A phenylalanine set in a helix of the target, a flavoprotein, was the only residue of its kind in a site spread over helices, loops and a short stretch of strand. The binder was a 112-residue nanobody. Nothing was measured at the bench: structures and outcomes alike were computed predictions.

Target sequence: MHQYEAESTKRWSGIVTAFDGFVLLSPQYNWGYPAVLKNALDTLYAEWRGKPVSMVTYGGHGGFQAALALGLVVRGLHMRPLATNPQITISEQATDERGQLIDADALLEPYRPSFLALGKEFLSSGKD

Starting nanobody: EVQLVESGGGLVQAGGSLRLSCVASGIIFSFSTFAWYRQPPGNERDWVATINQYGTTEADSVKGRFTVSRDNAKNTLYLQMNSLEPEDTATYYCWDQRRVIWGQGTLVTVSS

A model of the two together, with the target as the first chain:
Amino acid sequence: MHQYEAESTKRWSGIVTAFDGFVLLSPQYNWGYPAVLKNALDTLYAEWRGKPVSMVTYGGHGGFQAALALGLVVRGLHMRPLATNPQITISEQATDERGQLIDADALLEPYRPSFLALGKEFLSSGKD
Amino acid sequence: EVQLVESGGGLVQAGGSLRLSCVASGIIFSFSTFAWYRQPPGNERDWVATINQYGTTEADSVKGRFTVSRDNAKNTLYLQMNSLEPEDTATYYCWDQRRVIWGQGTLVTVSS
Repeated sequence: MHQYEAESTKRWSGIVTAFDGFVLLSPQYNWGYPAVLKNALDTLYAEWRGKPVSMVTYGGHGGFQAALALGLVVRGLHMRPLATNPQITISEQATDERGQLIDADALLEPYRPSFLALGKEFLSSGKD
Repeated sequence: EVQLVESGGGLVQAGGSLRLSCVASGIIFSFSTFAWYRQPPGNERDWVATINQYGTTEADSVKGRFTVSRDNAKNTLYLQMNSLEPEDTATYYCWDQRRVIWGQGTLVTVSS
């Protein structure tokens, strides 16, 4: 049992402990990922070890730099990065004047094969 | 234009081996994620294997028999298929994850 003093950290630890694997969903900001995601990962340590993880990133070029950066972090936490890490390209044509997605289903449909593959990777990881 | 072209399919006897190739043109191959999928006759495309810059993962149904690899200098992705079974009969497709591009496919027929 980890000795955390803050109630918010104890709650977060309990949540992470309850799951066998994770998807990190992140926008790309300045070739990186948001500071709040880094904080959530950094707050715990042992709770992540050995668990499969995939990074799902999005941005003008699929958020691939954010995915690379997150890849280093999850390896430092001794997680098990999966091979499929969907990188969703959001073009200017995909958003309206307020920056909202015009048609999320149409945007995501081409990535369906990647998400199906990811699901199978998670299931396979549970058998190791 | 960006293209993926599969080759190496054909008729093979059960227990045999084949090596499929997928040549990518018009892209920088390094740091890309590629996958192989297959479509058995009358069925949906099904995931076979994924490769990225860190490693590979294969579907349970082919683990130990199929190996995915790549040659970055030749912009070529490979699928080595050993111990082939009739159930492996399918059209095999190469997939570029980021660009969301399929190749045209190469047919593998495994006879009993």

Numbering runs sequentially along each chain and follows no antibody scheme. In the starting model, the binder's CDR3 lay against that phenylalanine, the target's Phe64, and against Pro86, Pro110 and Tyr111. CDR2 met the target loop around Ala83, while the framework lay along the target helix running from Pro113 to Lys127. Each design was made from the running best and compared with it.

Q97I, in CDR3, ranked far lower than the starting nanobody. The binder's Gln97 had hydrogen-bonded to the backbone of the target's Asn85 and rested against Pro86. With isoleucine, the complex could not be modelled with confidence. A branched hydrocarbon side chain cannot make that bond, which may explain the drop.

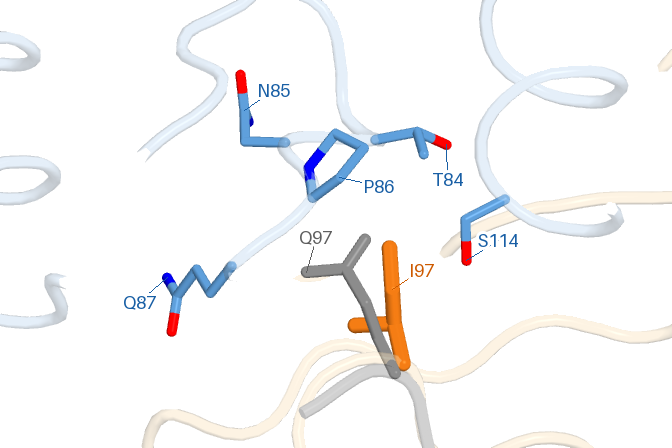
Q97I near the target's Asn85 and Pro86, with the old side chain in gray, the new one in orange and target residues in blue. In every panel, a dashed line is a polar contact in that particular model; the text counts only contacts that most of the models share.

W95Y, also in CDR3, ranked higher and became the running best. Tyrosine kept the hydrogen bond that tryptophan had made to the target's Ser114, and the binder's Arg98 gained contact with the target's Gln87. The smaller ring may have let the loop settle more closely while still reaching the serine.

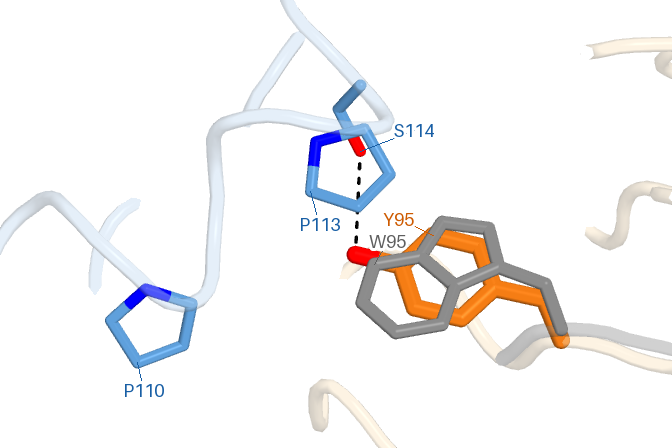
W95Y beside the target's Pro110, Pro113 and Ser114.

With V100Y, the design ranked far lower. The binder's Val100, in CDR3, had sat against the target's Pro110 and Tyr111, whereas the tyrosine variant had no reliable placement on the target. A large ring was probably too much for a spot that a compact side chain had filled.

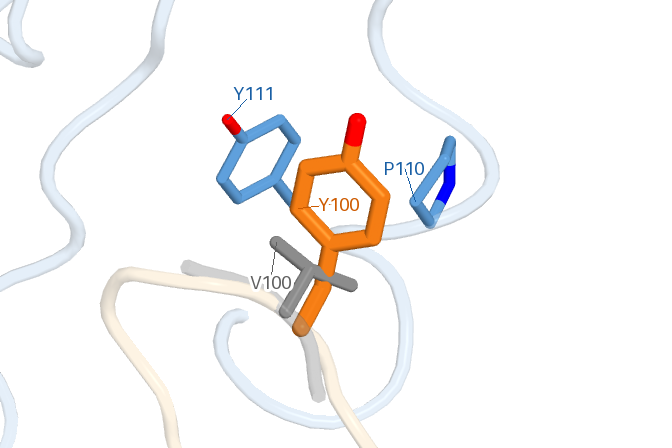
V100Y with the target's Pro110 and Tyr111.

T33S, in CDR1, ranked lower. Threonine and serine both only grazed the target's Ala83, but the binder's Gln97 lost its bond to the backbone of the target's Asn85. The missing methyl group may have helped support the neighbouring loop.

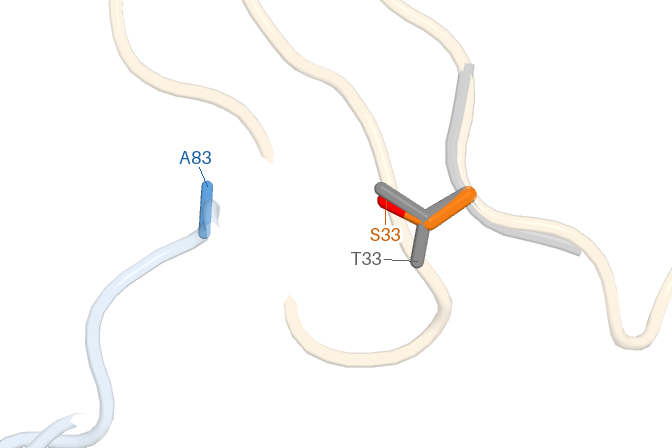
T33S next to the target's Ala83.

T33V in CDR1 and T56F in CDR2 together ranked higher, and both were carried forward. Val33 brushed the target's Asn85 and Gln87 as well as Ala83, while position 56 made no lasting contact as either residue. The binder's Phe31 now met the target's Leu68, and its Thr50 rested against the target's Thr84. The benefit may have been indirect, and neither substitution could be credited alone.

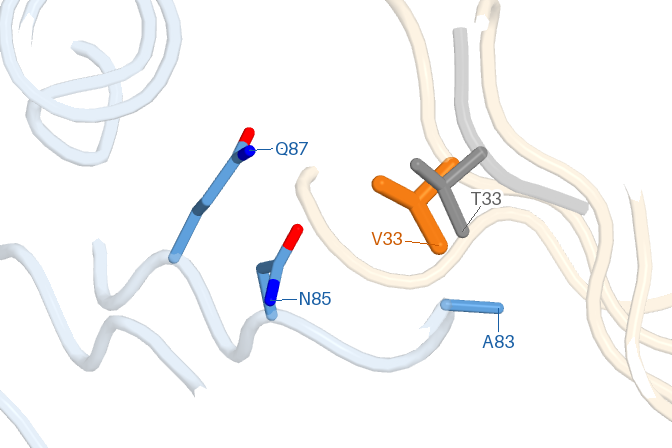
T33V with the target's Ala83, Asn85 and Gln87.

Q97V ranked far lower. In the running best, the binder's Gln97 lay against the target's Pro86, Gln87 and Ser114 and hydrogen-bonded to the backbone of Gln87. Valine only skimmed Asn85, Pro86, Tyr111 and Ser114. Together with the isoleucine result, this suggested that the position needed both reach and a polar tip.

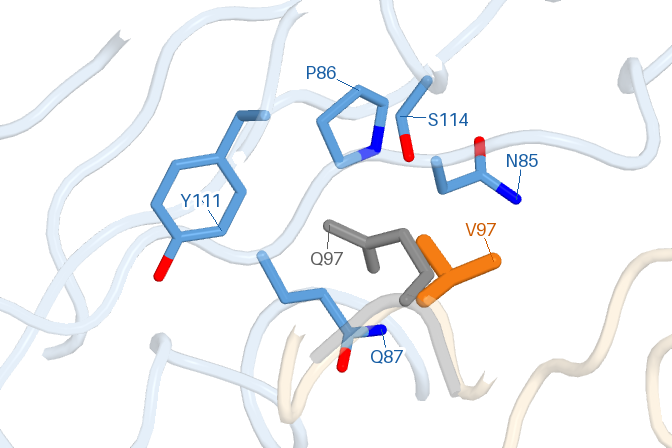
Q97V among the target's Asn85, Pro86, Gln87, Tyr111 and Ser114.

The CDR2 pair Y54R and T57F ranked far lower, and the predicted complex was too uncertain to interpret. The binder's Tyr54 had leaned on the target's Arg75, and its Thr57 had hydrogen-bonded to the target's Glu121. Placing one arginine near another and removing a hydroxyl from beside a carboxylate were both plausible costs, but this design could not separate them.

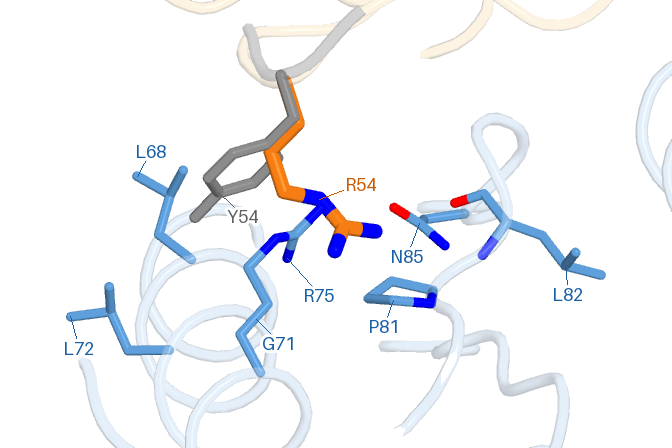
Y54R, with the variant laid onto the earlier design's pose, near the target's Leu68, Leu72 and Arg75.

Q53D, in CDR2, left the ranking about level and was not kept. Aspartate touched the target's Leu68 as glutamine had, and the binder's Tyr54 added contact with the target's Leu72. A leucine offers no bonding partner to either polar side chain, which could explain why the exchange mattered little.

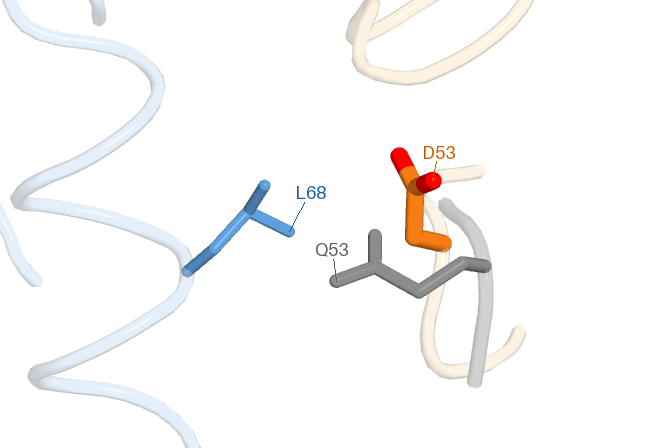
Q53D beside the target's Leu68.

Q53F ranked higher and became the running best. Phenylalanine also lay against the target's Leu68, and the binder's Tyr54 gained contact with both Leu68 and Leu72. The binder's Arg98 lost a hydrogen bond to the backbone of the target's His61 and made one from its own backbone to the target's Thr89. A nonpolar ring probably suited this leucine patch better than an amide or a carboxylate did.

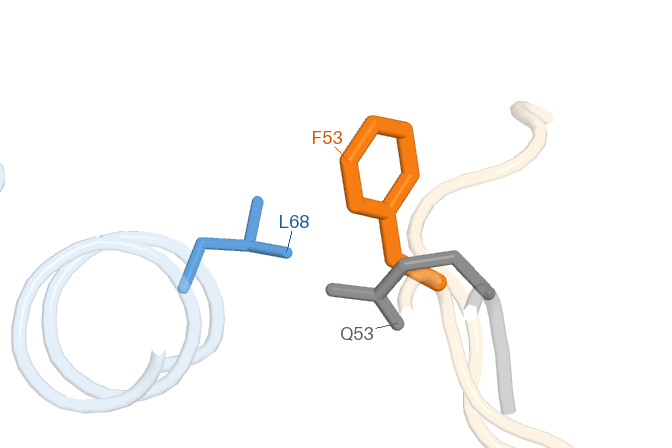
Q53F beside the target's Leu68.

For R98H, in CDR3, the ranking was far lower. Arginine had stretched along the target's Phe64 and Gln87, with its backbone hydrogen-bonded to Thr89 and Tyr111. Histidine instead touched the target's His61 and bonded to its backbone, and the binder's Gln97 lost hold of the target's Gln87. The shorter side chain apparently could not keep the loop seated in the same way.

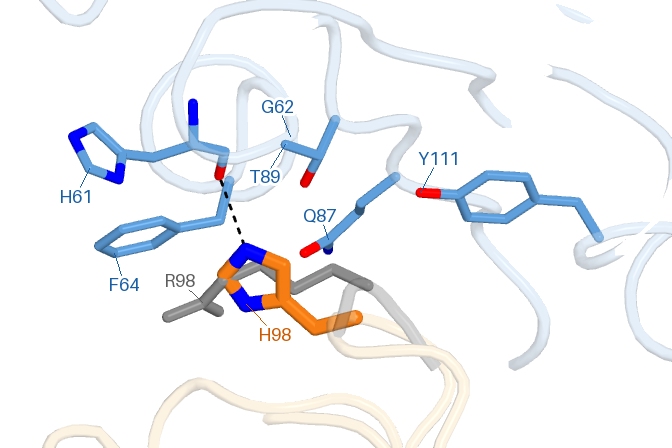
R98H among the target's His61, Phe64, Gln87, Thr89 and Tyr111.

Y95V ranked far lower. The tyrosine's hydrogen bond to the target's Ser114 disappeared, and valine found no consistent partner. The binder's Gln97 also came away from the target's Pro86 and Gln87, suggesting that the ring at position 95 had helped to position CDR3.

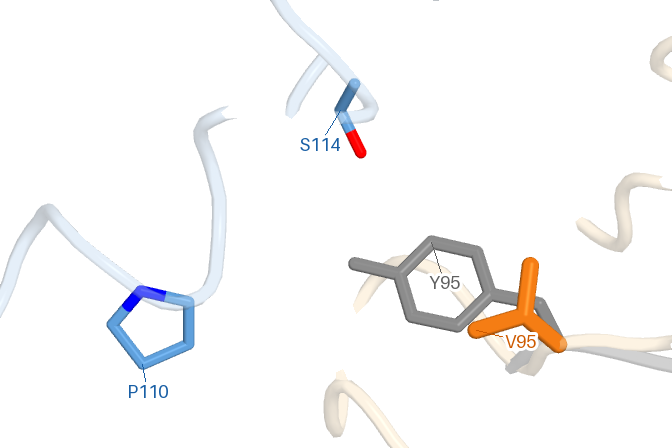
Y95V with the target's Pro110 and Ser114.

Y95R, at the same position, ranked lower. Arginine kept the bond to the target's Ser114, added one to the backbone of Pro110 and touched Pro113. The binder's Gln97 nevertheless lost the target's Pro86 and Gln87 again. Reaching the serine may have softened the loss relative to valine, but the added contacts did not appear to replace the ring's support of the loop.

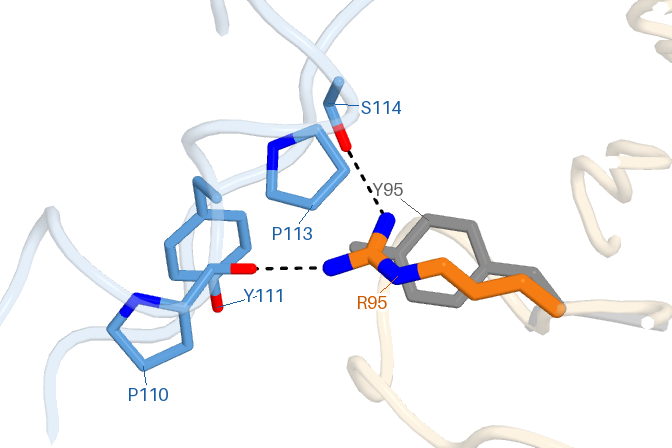
Y95R with the target's Pro110, Pro113 and Ser114.

N52L, in CDR2, sent the design far lower in the ranking. The binder's Asn52 had nestled against the target's Ala83, hydrogen-bonding to its backbone and to Asn85. Leucine is similar in size but can make neither bond, a likely reason why no dependable binding arrangement emerged.

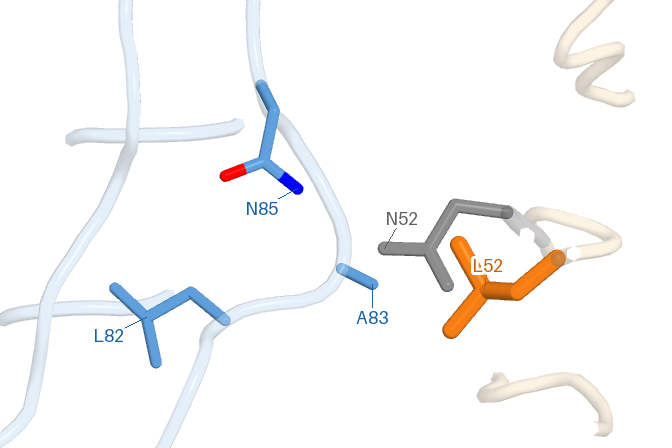
N52L beside the target's Leu82, Ala83 and Asn85.

Y54F ranked about the same, so tyrosine stayed. Removing the hydroxyl cost the hydrogen bonds to the backbone of the target's Leu68 and Leu72, but the ring still covered Leu68, Gly71, Leu72 and Arg75. Its fit against this helix therefore seemed to matter more than those bonds.

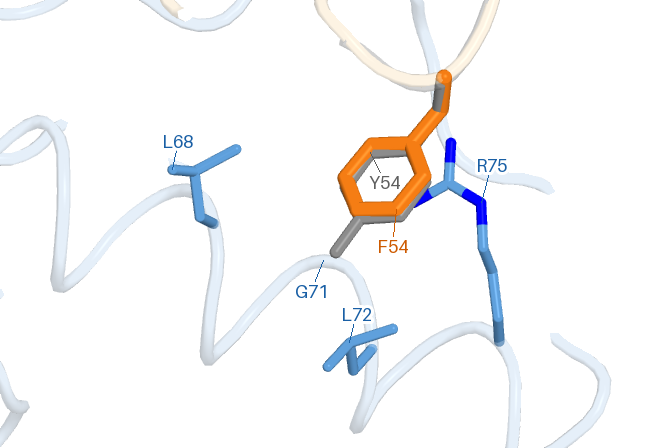
Y54F against the target's Leu68, Gly71, Leu72 and Arg75.

N52V combined with Y54Q ranked far lower, with no trustworthy model of the complex. Valine lacked the amide that had bonded to the target's Ala83 and Asn85, and glutamine lacked the ring that had covered the helix from Leu68 to Arg75. Either loss could have been responsible.

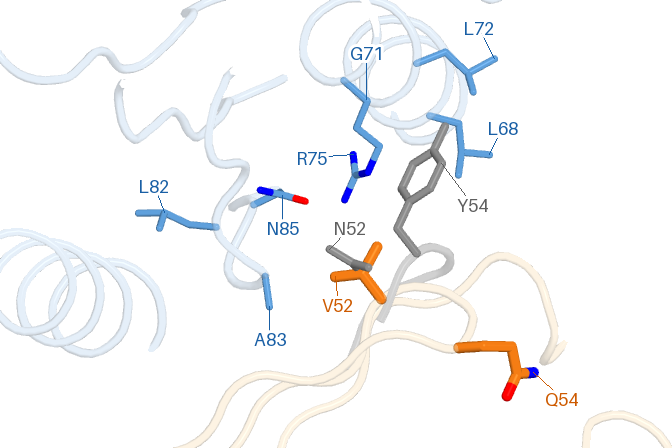
Y54Q and N52V, with the variant laid onto the earlier design's pose, near the target's Leu68, Arg75, Ala83 and Asn85.

T50S in CDR2, paired with V100E in CDR3, ranked far lower. Serine kept threonine's contacts with the target's Ala83 and Thr84, including the hydrogen bond to Thr84, and glutamate still touched Pro110 and Tyr111. The binder's Gln97 no longer rested against the target's Gln87. These small shifts did not explain so large a drop. A charge on a mostly nonpolar patch may have been costly, but neither substitution was tested alone.

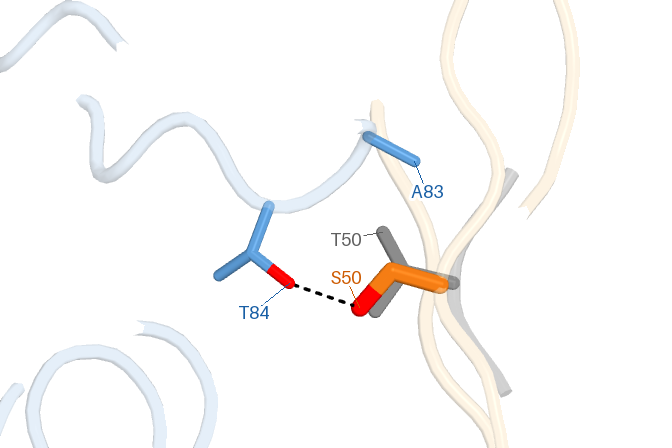
T50S with the target's Ala83 and Thr84.

N52R ranked far lower, and the nanobody could not be placed with confidence. Arginine can donate hydrogen bonds, but it is much longer than the asparagine that had bonded to the target's Ala83 and Asn85. Taken with the leucine result, this pointed to a need for a side chain both short and polar.

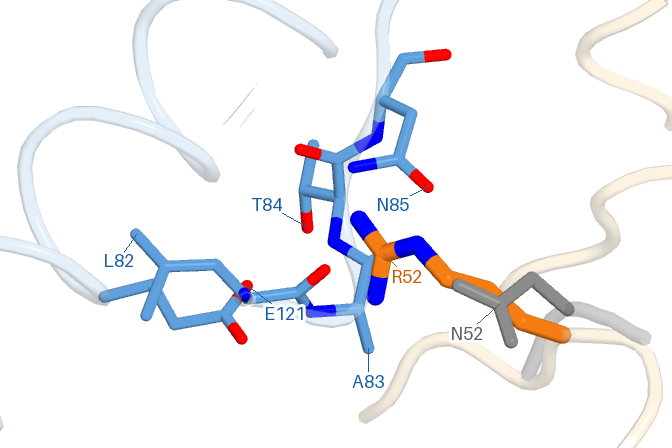
N52R, with the variant laid onto the earlier design's pose, near the target's Ala83, Thr84, Asn85 and Glu121.

Y54R on its own ranked far lower. Of the tyrosine's partners, arginine kept only the target's Arg75, bringing two positive charges close together. The binder's Phe31 lost the target's Leu68, and its Asn52 lost the bond to the target's Asn85. A new salt bridge from the binder's Lys63 to the target's Asp128 did not compensate. Repulsion and the missing ring probably both contributed.

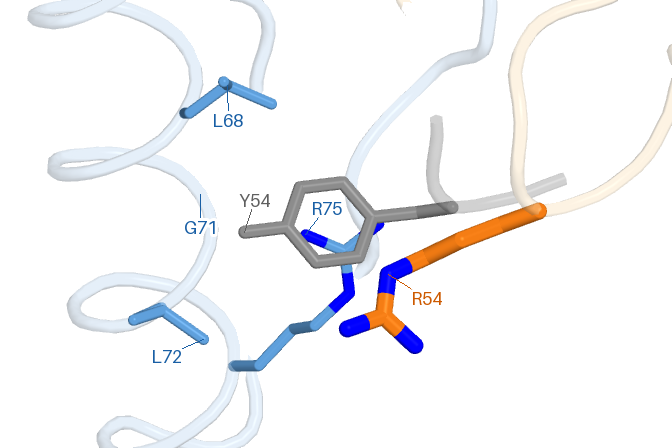
Y54R with the target's Leu68, Gly71, Leu72 and Arg75.

F31I in CDR1 with Q97E in CDR3 ranked far lower. Isoleucine kept phenylalanine's contacts with the target's Phe64 and Leu68. Glutamate gave up the target's Pro86 and Gln87 and bonded to Ser114 instead. Unlike glutamine, a charged glutamate cannot donate a hydrogen bond to a backbone carbonyl, which made it the likelier cause, although the pairing left this unproven.

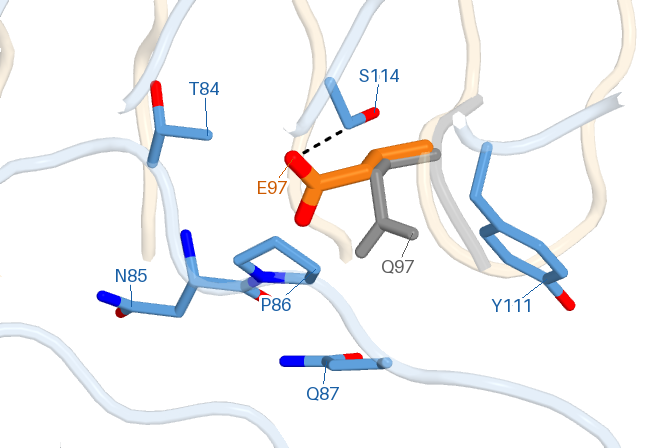
Q97E among the target's Pro86, Gln87 and Ser114.

The best design overall carried T33V, Q53F, T56F and W95Y. It ranked far higher than the starting nanobody, and its interface was predicted with confidence.

Final nanobody: EVQLVESGGGLVQAGGSLRLSCVASGIIFSFSVFAWYRQPPGNERDWVATINFYGFTEADSVKGRFTVSRDNAKNTLYLQMNSLEPEDTATYYCYDQRRVIWGQGTLVTVSS

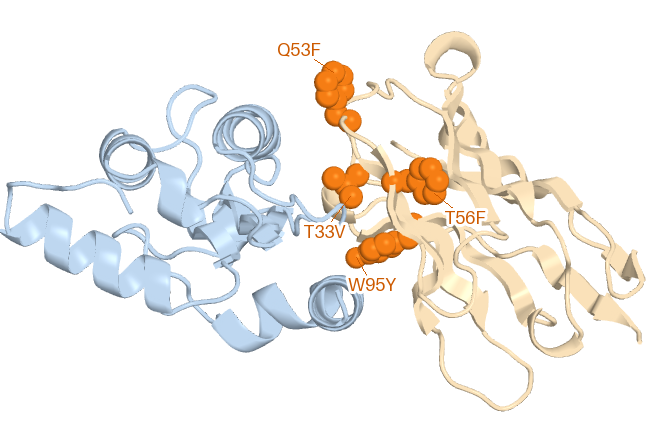
The whole final complex, with the target in pale blue, the binder in pale orange and the side chains that differ from the start as orange spheres.

The predictions favored aromatic cover for the target helix bearing Phe64, Leu68 and Leu72, supplied by the binder's Phe31, Phe53 and a ring at position 54, where tyrosine and phenylalanine served about equally. Along the target's Ala83 to Gln87, they favored neutral amides of the right length, Asn52 and Gln97, each able to bond to exposed backbone. In the rest of CDR3, they favored Tyr95 reaching the target's Ser114, a long Arg98 lying along Phe64 and Gln87, and a compact Val100 against Pro110 and Tyr111.

The modelled interface also included the binder's Tyr37, Trp47 and Trp102 along the target helix from Pro113 onward, and salt bridges from its Asp46 and Asp60 to the target's Lys120 and Lys127. These framework positions were never varied, so their importance remained untested.

The predictions disfavored a positive charge at binder position 54 beside the target's Arg75, aliphatic replacements for either amide, a long side chain at 52, loss of the ring at 95, histidine at 98 and a bulky ring at 100. Designs that pulled the binder's Gln97 away from the target's Gln87 consistently ranked lower, even when they gained contacts elsewhere.